# A nanobody against a Stenotrophomonas TonB C-terminal domain

The surface covered by this nanobody consisted of β-strands carrying valine, isoleucine and leucine side chains, with polar and charged residues among them and in the adjoining loops. It belonged to a TonB C-terminal domain-containing protein from Stenotrophomonas, of which the sequence below may be a single domain.

Target: MIGETADVEPKPVEKLPHFPRSIWMRSGSSLTCVVVVLDETGRPQEAIVSYPSRMGLTEQEKQVILSVQWTPAQVGGQVRPSLVSMDFEVR

Starting nanobody: QVQLVESGGGLVQSGDSLRLSCTASGRILIVLREGWYRQAPGKRRELVADILLVLFTYYADSVKGRFTISRDNTKDTVYLQMNSLKPEDTAVYYCNALIIPPPSSYWGKGTQVTVSS

Folding the sequences together gives this model.
């Protein structure tokens, strides 16, 4: 749903880093979804928990999430700022 | 849960200006993305302009320099200022909002904009 308007969706440039375990350890939830705002070059600018909303990201969690580089979204052959979702599911 | 209501459409002449408004009501927590789309007869709906988390604005090439998107956070209202209107801007204009939690997309019913030559 987040990239609904994009012809080319963002993808991580490199292998994903190890994320702090605390991202998965949210009280009362087996799933944490984080939305990341990307600029037109695919660089992350902001990250926010989209589910569950009770607790935000710690600075450590945010730093690791914002370290992930992405390919840019494209619409009609133009790069644009975009949103991506990262889901962290407990298994 | 969230309702979006557009207003400000109408019939105008080429070169005129219009200001569209989209007011959100209901349970609004966090708005990730809000914007304007348009659909002309026989064409697919296309993105006109949007705002991501008040950080970035984006405009389709066909409207750059003529249209401006803005938001009044105190009124939960997003605006589209449309200047130098052309007949090819004729369409039904829809507002859209992506609201969390959980991520849900809401659409207005649309407002007609008709630009005569």
């Amino acid at each position: 749903m987040i990239g609904e308007t994009a012809d080319v969706e963002p993808k991580p440039v490199e292998k994903l880093p190890h994320f702090p375990r605390s991202i998965w350890m949210r009280s009362g939830s087996s799933l944490t979804c984080v939305v990341v705002v990307l600029d037109e070059t695919g660089r992350p600018q902001e990250a926010i928990v989209s589910y569950p909303s009770r607790m935000g990201l710690t600075e450590q969690e945010k730093q690791v999430i914002l370290s992930v580089q992405w390919t840019p979204a494209q619409v009609g052959g133009q790069v644009r700022p975009s949103l991506v979702s990262m889901d962290f599911e407990v298994r | 849960q969230v309702q979006l209501v557009e207003s400000g459409g109408g019939l105008v002449q080429s070169g005129d200006s219009l200001r569209l408004s989209c007011t959100a009501s209901g349970r609004i927590l966090i708005v990730l993305r809000e914007g304007w789309y348009r659909q002309a007869p026989g064409k697919r709906r296309e993105l006109v302009a949007d705002i991501l988390l008040v950080l970035f604005t984006y405009y389709a090439d066909s409207v750059k320099g003529r249209f401006t998107i803005s938001r009044d956070n105190t009124k939960d209202t997003v605006y589209l200022q449309m200047n130098s209107l052309k007949p090819e801007d004729t369409a039904v204009y829809y507002c859209n909002a992506l609201i969390i939690p959980p991520p849900s997309s809401y659409w207005g019913k649309g407002t007609q904009v008709t630009v005569s030559s």

Residues are numbered consecutively along each chain, not by an antibody scheme. All structures and outcomes here were computed, by modelling each complex and assessing its interface, and none was measured.

In the starting model, the binder's CDR2 supplied much of the contact. Its L52, L53, L55 and F56 lay around target V37 and the stretch from P81 to L83, while its D50 and Y58 met target R80. CDR1 reached target V35 and I48, and CDR3 reached target S50 and S53.

## Round 1: positions 52 and 101

The binder received L to T at position 52 and P to E at position 101, and predicted affinity decreased sharply. L52 had rested against target P81, S82 and L83, and P101, in CDR3, against target S53. The variant could not be placed reliably on the target, so its contacts were unknown, and this round alone could not divide the blame. The starting sequence remained the working design.

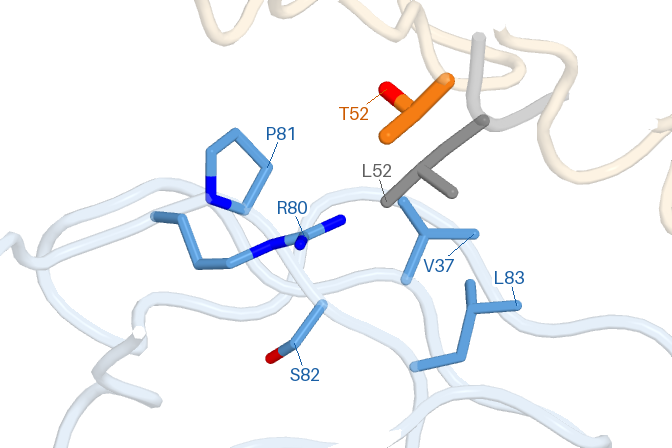
L to T at position 52 beside target V37 and R80 to L83, with the old side chain gray, the new one orange and target residues blue. Dashes in these pictures mark polar contacts in a single prediction; the discussion ignores those that don't recur across predictions.

## Round 2: position 50

The replacement D to K at position 50 brought a large decrease in predicted affinity. Binder D50 had formed a salt bridge with target R80. Lysine would put a positive charge opposite another, a plausible cause, although the modelled complex was too uncertain to show it. Aspartate was retained.

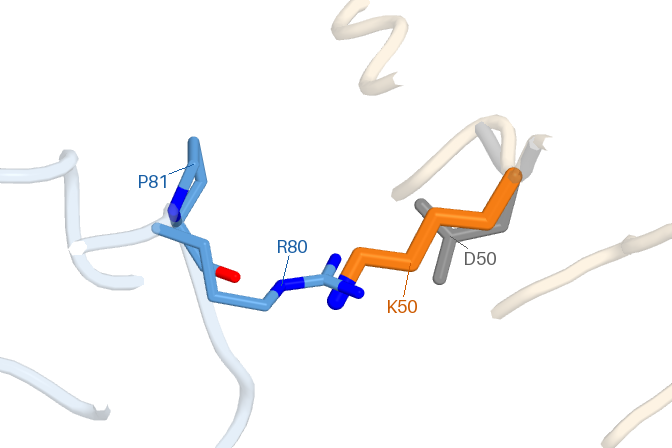
D to K at position 50, overlaid on the earlier design's pose, with target R80 and P81.

## Round 3: position 50

With D to W at position 50, predicted affinity decreased steeply, and the working design was unchanged. No dependable binding geometry emerged. Tryptophan is neutral and bulky, so the likeliest fault it shared with lysine was the loss of a compact carboxylate facing target R80.

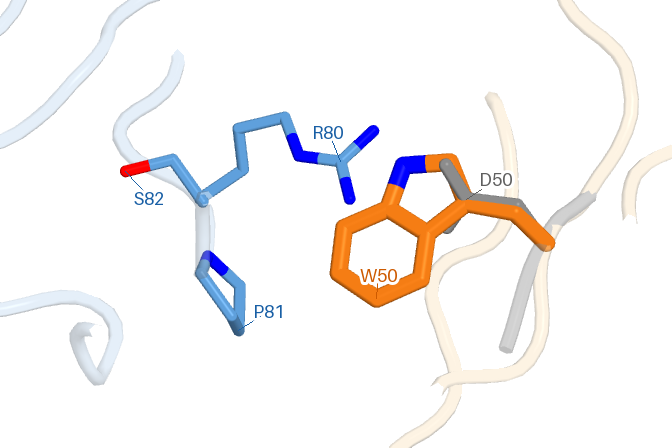
D to W at position 50, overlaid on the earlier design's pose, with target R80, P81 and S82.

## Round 4: position 52

L to N at position 52 greatly decreased predicted affinity and was discarded. Asparagine is close to leucine in size, but its amide needs hydrogen-bond partners when removed from water. The side chains of target P81 and L83, which leucine had touched, offer none. This explanation was an inference, since the variant's placement was unresolved.

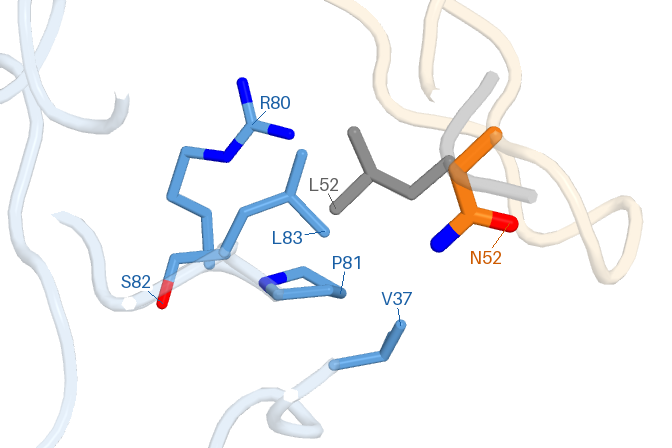
L to N at position 52, superimposed on the earlier design's pose, with target V37 and R80 to L83.

## Round 5: position 52

After L to E at position 52, predicted affinity showed another large decrease, and leucine stayed. The model again gave no trustworthy arrangement of the partners. Although target R80 was nearby, a charge was probably costly to bury where leucine had covered target P81 and L83.

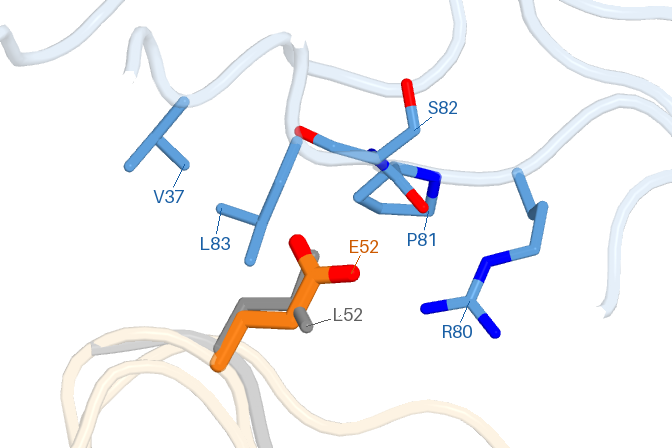
L to E at position 52, superimposed on the earlier design's pose, with target V37 and R80 to L83.

## Round 6: position 52

L to I at position 52 increased predicted affinity and entered the working design. Isoleucine kept the contacts with target P81, S82 and L83 and also reached V37. Its neighbours adjusted: binder L32 and R33 now touched target L83, binder L53 moved from target V37 to I48, and binder I30 left target I48. Because isoleucine and leucine differ only in branching, the gain suggested a better fit of shape at a site that favored hydrocarbon.

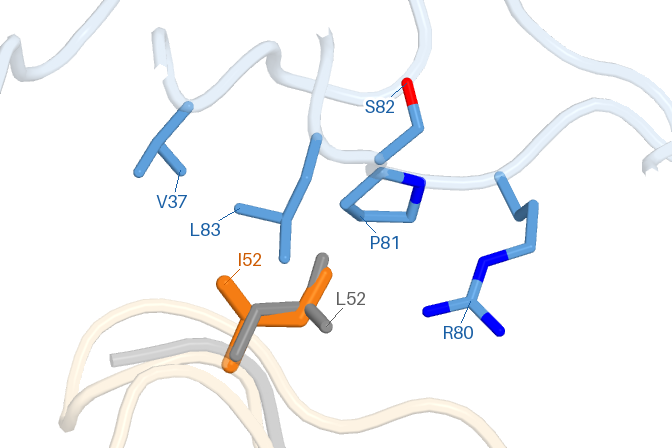
L to I at position 52, with target V37, R80, P81, S82 and L83.

## Round 7: position 53

The replacement L to N at position 53 led to a decrease in predicted affinity and was not kept. Leucine had lain against target I48, whereas asparagine lay against V37. Binder L32 also lost target L83, and binder I52 lost target V37. The short polar side chain thus appeared to undo part of the packing gained in round 6.

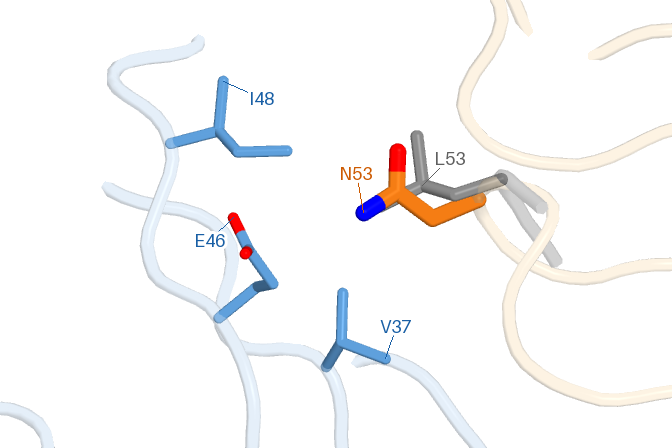
L to N at position 53, with target V37, E46 and I48.

## Round 8: position 33

With R to E at position 33, in CDR1, predicted affinity decreased sharply. Arginine had touched target L83. Glutamate preserved that contact, leaned on target I2, hydrogen-bonded to its backbone and formed a salt bridge with target R80. These apparently favorable contacts did not explain the result. The working design kept R33.

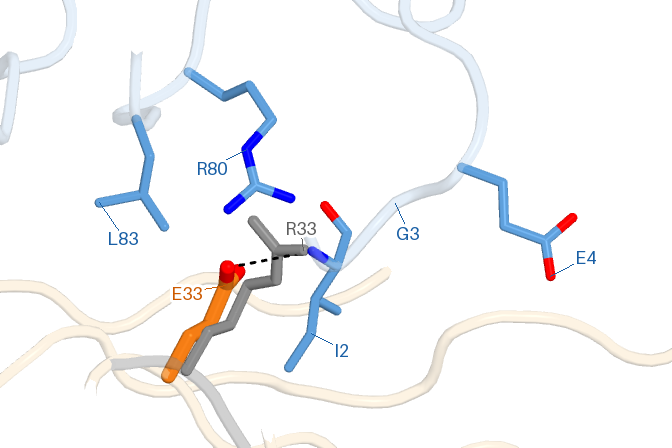
R to E at position 33, with target I2, G3, E4, R80 and L83.

## Round 9: position 53

After L to R at position 53, predicted affinity increased, and the replacement was carried forward. Arginine retained leucine's contact with target I48, added V37 and formed a salt bridge with E46. It probably suited this mixed patch because its long stem can cover nonpolar side chains while its tip pairs with an acid. The gain came even though binder R33 left target L83 and sat near the like charge of target R80.

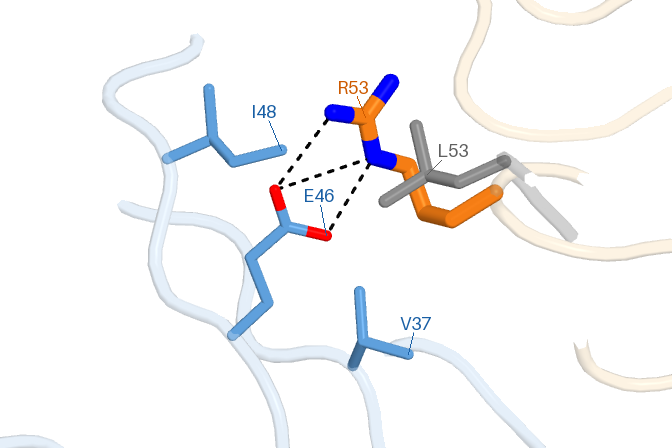
L to R at position 53, with target V37, E46 and I48.

## Round 10: position 53

R to K at position 53 decreased predicted affinity, so arginine stayed. Lysine maintained the salt bridge with target E46 but no longer covered V37 or I48. Binder R33 was no longer close to target R80, yet this did not compensate. Positive charge alone therefore seemed insufficient at position 53 without the accompanying packing.

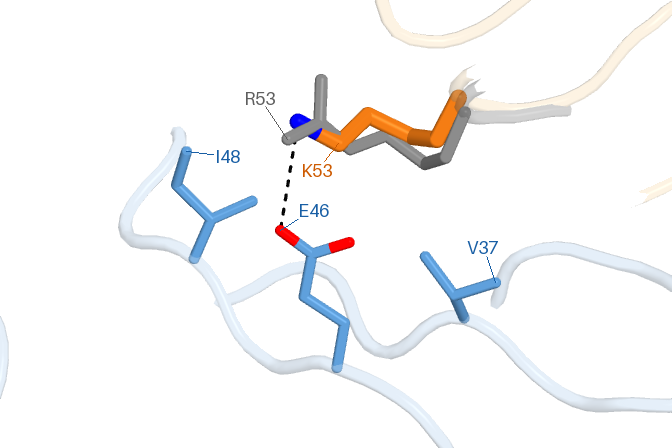
R to K at position 53, with target V37, E46 and I48.

## Round 11: positions 56 and 103

The binder received F to L at position 56 and P to L at position 103, and predicted affinity increased. In CDR2, F56 had contacted target V37, D39, Q45 and P81, of which the smaller leucine kept D39 and P81. In CDR3, P103 had touched target S50, whereas L103 found a nonpolar partner in target I2. Both replacements joined the working design, though neither could be credited separately.

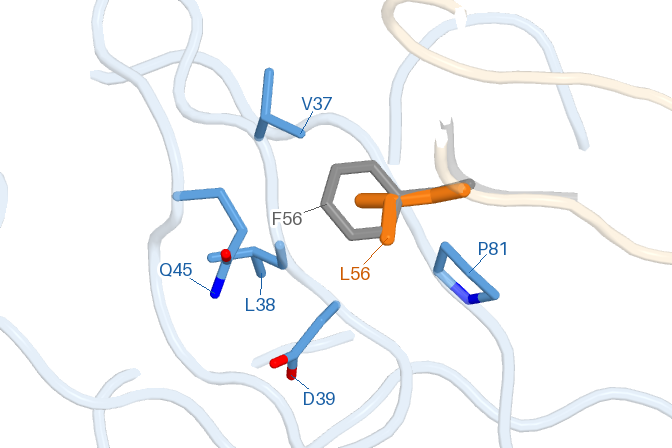
F to L at position 56, with target V37, L38, D39, Q45 and P81.

## Round 12: position 54

The replacement V to G at position 54 produced an increase in predicted affinity and was adopted. Neither residue made a persistent contact with the target, so the contacts offered no explanation. Glycine permits backbone angles that valine disfavors and may have eased the turn in CDR2.

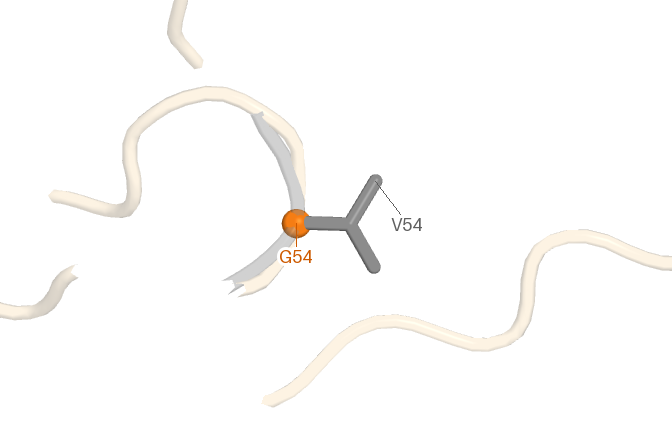
V to G at position 54, with no target residue near enough to be drawn.

## Round 13: position 58

With Y to D at position 58, in CDR2, predicted affinity decreased. Aspartate touched target R80, as tyrosine had, but the salt bridge between binder D50 and R80 disappeared. A second acid near this arginine may have disturbed the existing pair without supplying a substitute. Tyrosine was retained.

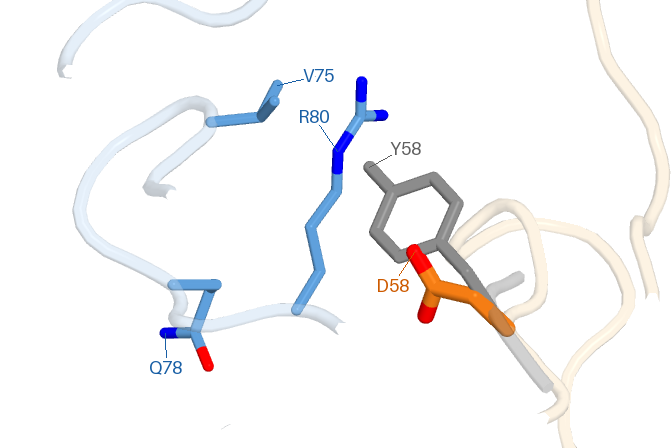
Y to D at position 58, with target V75, Q78 and R80.

## Round 14: positions 52 and 100

Together, I to V at position 52 and I to P at position 100 decreased predicted affinity, and both were dropped. The shorter valine held on to target V37 and L83 but lost P81 and S82. In CDR3, proline kept target S50 but lost I48. A new contact between binder L29 and target R54 did not make up the difference. Thinner packing at either replaced position could have been responsible.

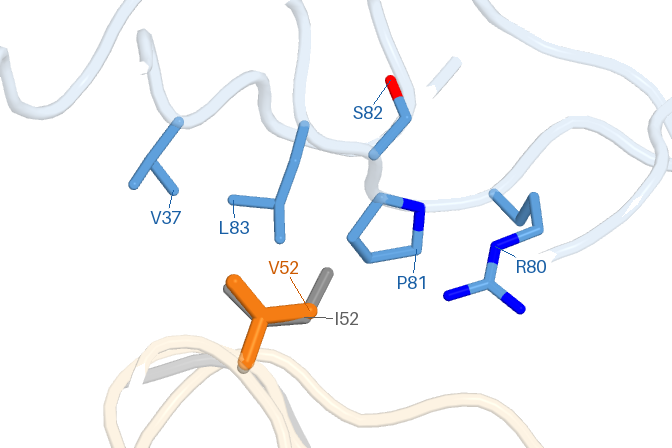
I to V at position 52, with target V37, R80, P81, S82 and L83.

## Round 15: position 30

I to T at position 30 left predicted affinity essentially unchanged. In the working design, this CDR1 isoleucine was once again touching target I48, while threonine made no lasting contact. The interaction seemed dispensable, perhaps because binder R53 and I100 also covered I48. The replacement was not taken up.

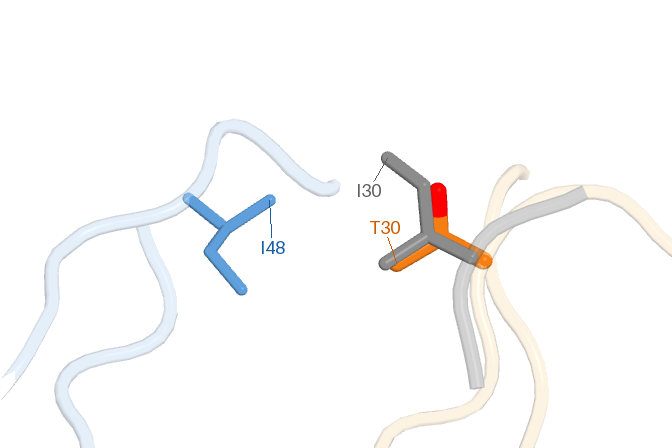
I to T at position 30, with target I48.

## Round 16: positions 55 and 101

After L to R at position 55 and P to E at position 101, predicted affinity stayed about level, and neither was kept. In CDR2, L55 by then had no stable partner on the target, whereas arginine hydrogen-bonded to target Q45. E101 touched target S53 as proline had. Binder R33 gained a hydrogen bond to the backbone of target I2, while binder L47 lost target E4 and binder L103 lost target I2. Gains and losses may have cancelled. The tolerance of E101 here hinted that T52 caused the decrease in round 1, although the surrounding sequence differed.

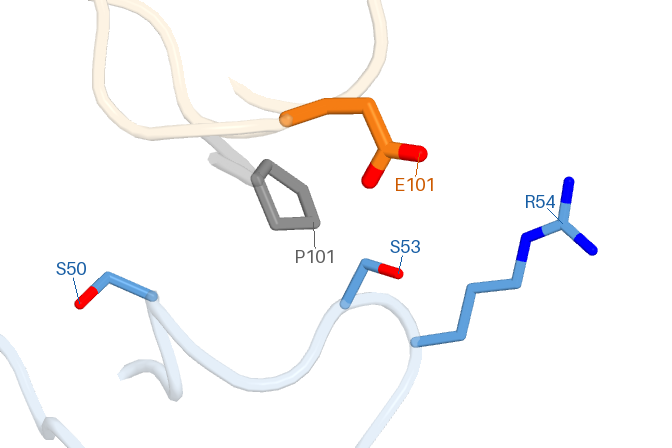
P to E at position 101, with target S50, S53 and R54.

## The final design and the target's preferences

The best design was the one reached in round 12, whose predicted affinity was far above that of the start and whose interface was modelled with confidence. It carried L to I at position 52, L to R at 53, V to G at 54, F to L at 56 and P to L at 103.

Final nanobody: QVQLVESGGGLVQSGDSLRLSCTASGRILIVLREGWYRQAPGKRRELVADIIRGLLTYYADSVKGRFTISRDNTKDTVYLQMNSLKPEDTAVYYCNALIIPPLSSYWGKGTQVTVSS

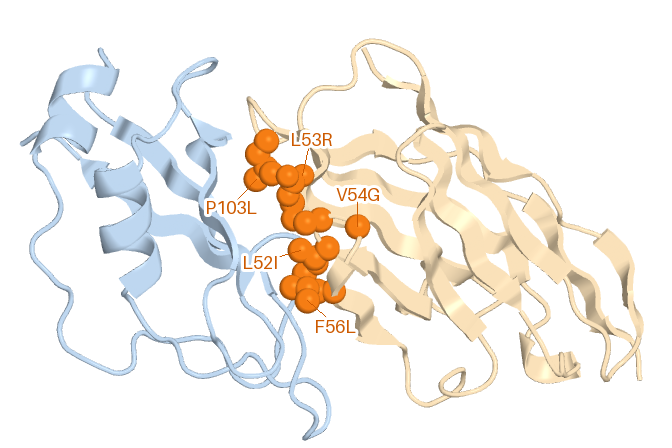
The whole final complex, with the target pale blue, the binder pale orange and side chains that differ from the start as orange spheres.

The predictions favored an interface centred on the binder's CDR2: aspartate at 50 paired with target R80, tyrosine at 58 against that same arginine, isoleucine at 52 spanning target V37 and P81 to L83, and arginine at 53 covering target V37 and I48 while pairing with E46. They also favored glycine at 54 and, as a pair, leucines at 56 and 103. Around this centre, binder L32 and I100 added nonpolar contact with the target's strands. In the framework, Y37 and L47 met target E4, and D61 and K64 hydrogen-bonded to target Q78, though these were never varied.

The models argued against lysine or tryptophan at binder position 50, polar or charged residues at 52, asparagine or lysine at 53, and acids at 33 or 58. Positions 30, 55 and 101 appeared more permissive. Overall, the predictions favored closely fitted aliphatic side chains over the target's nonpolar patch, flanked by one acid for target R80 and an arginine for target E46.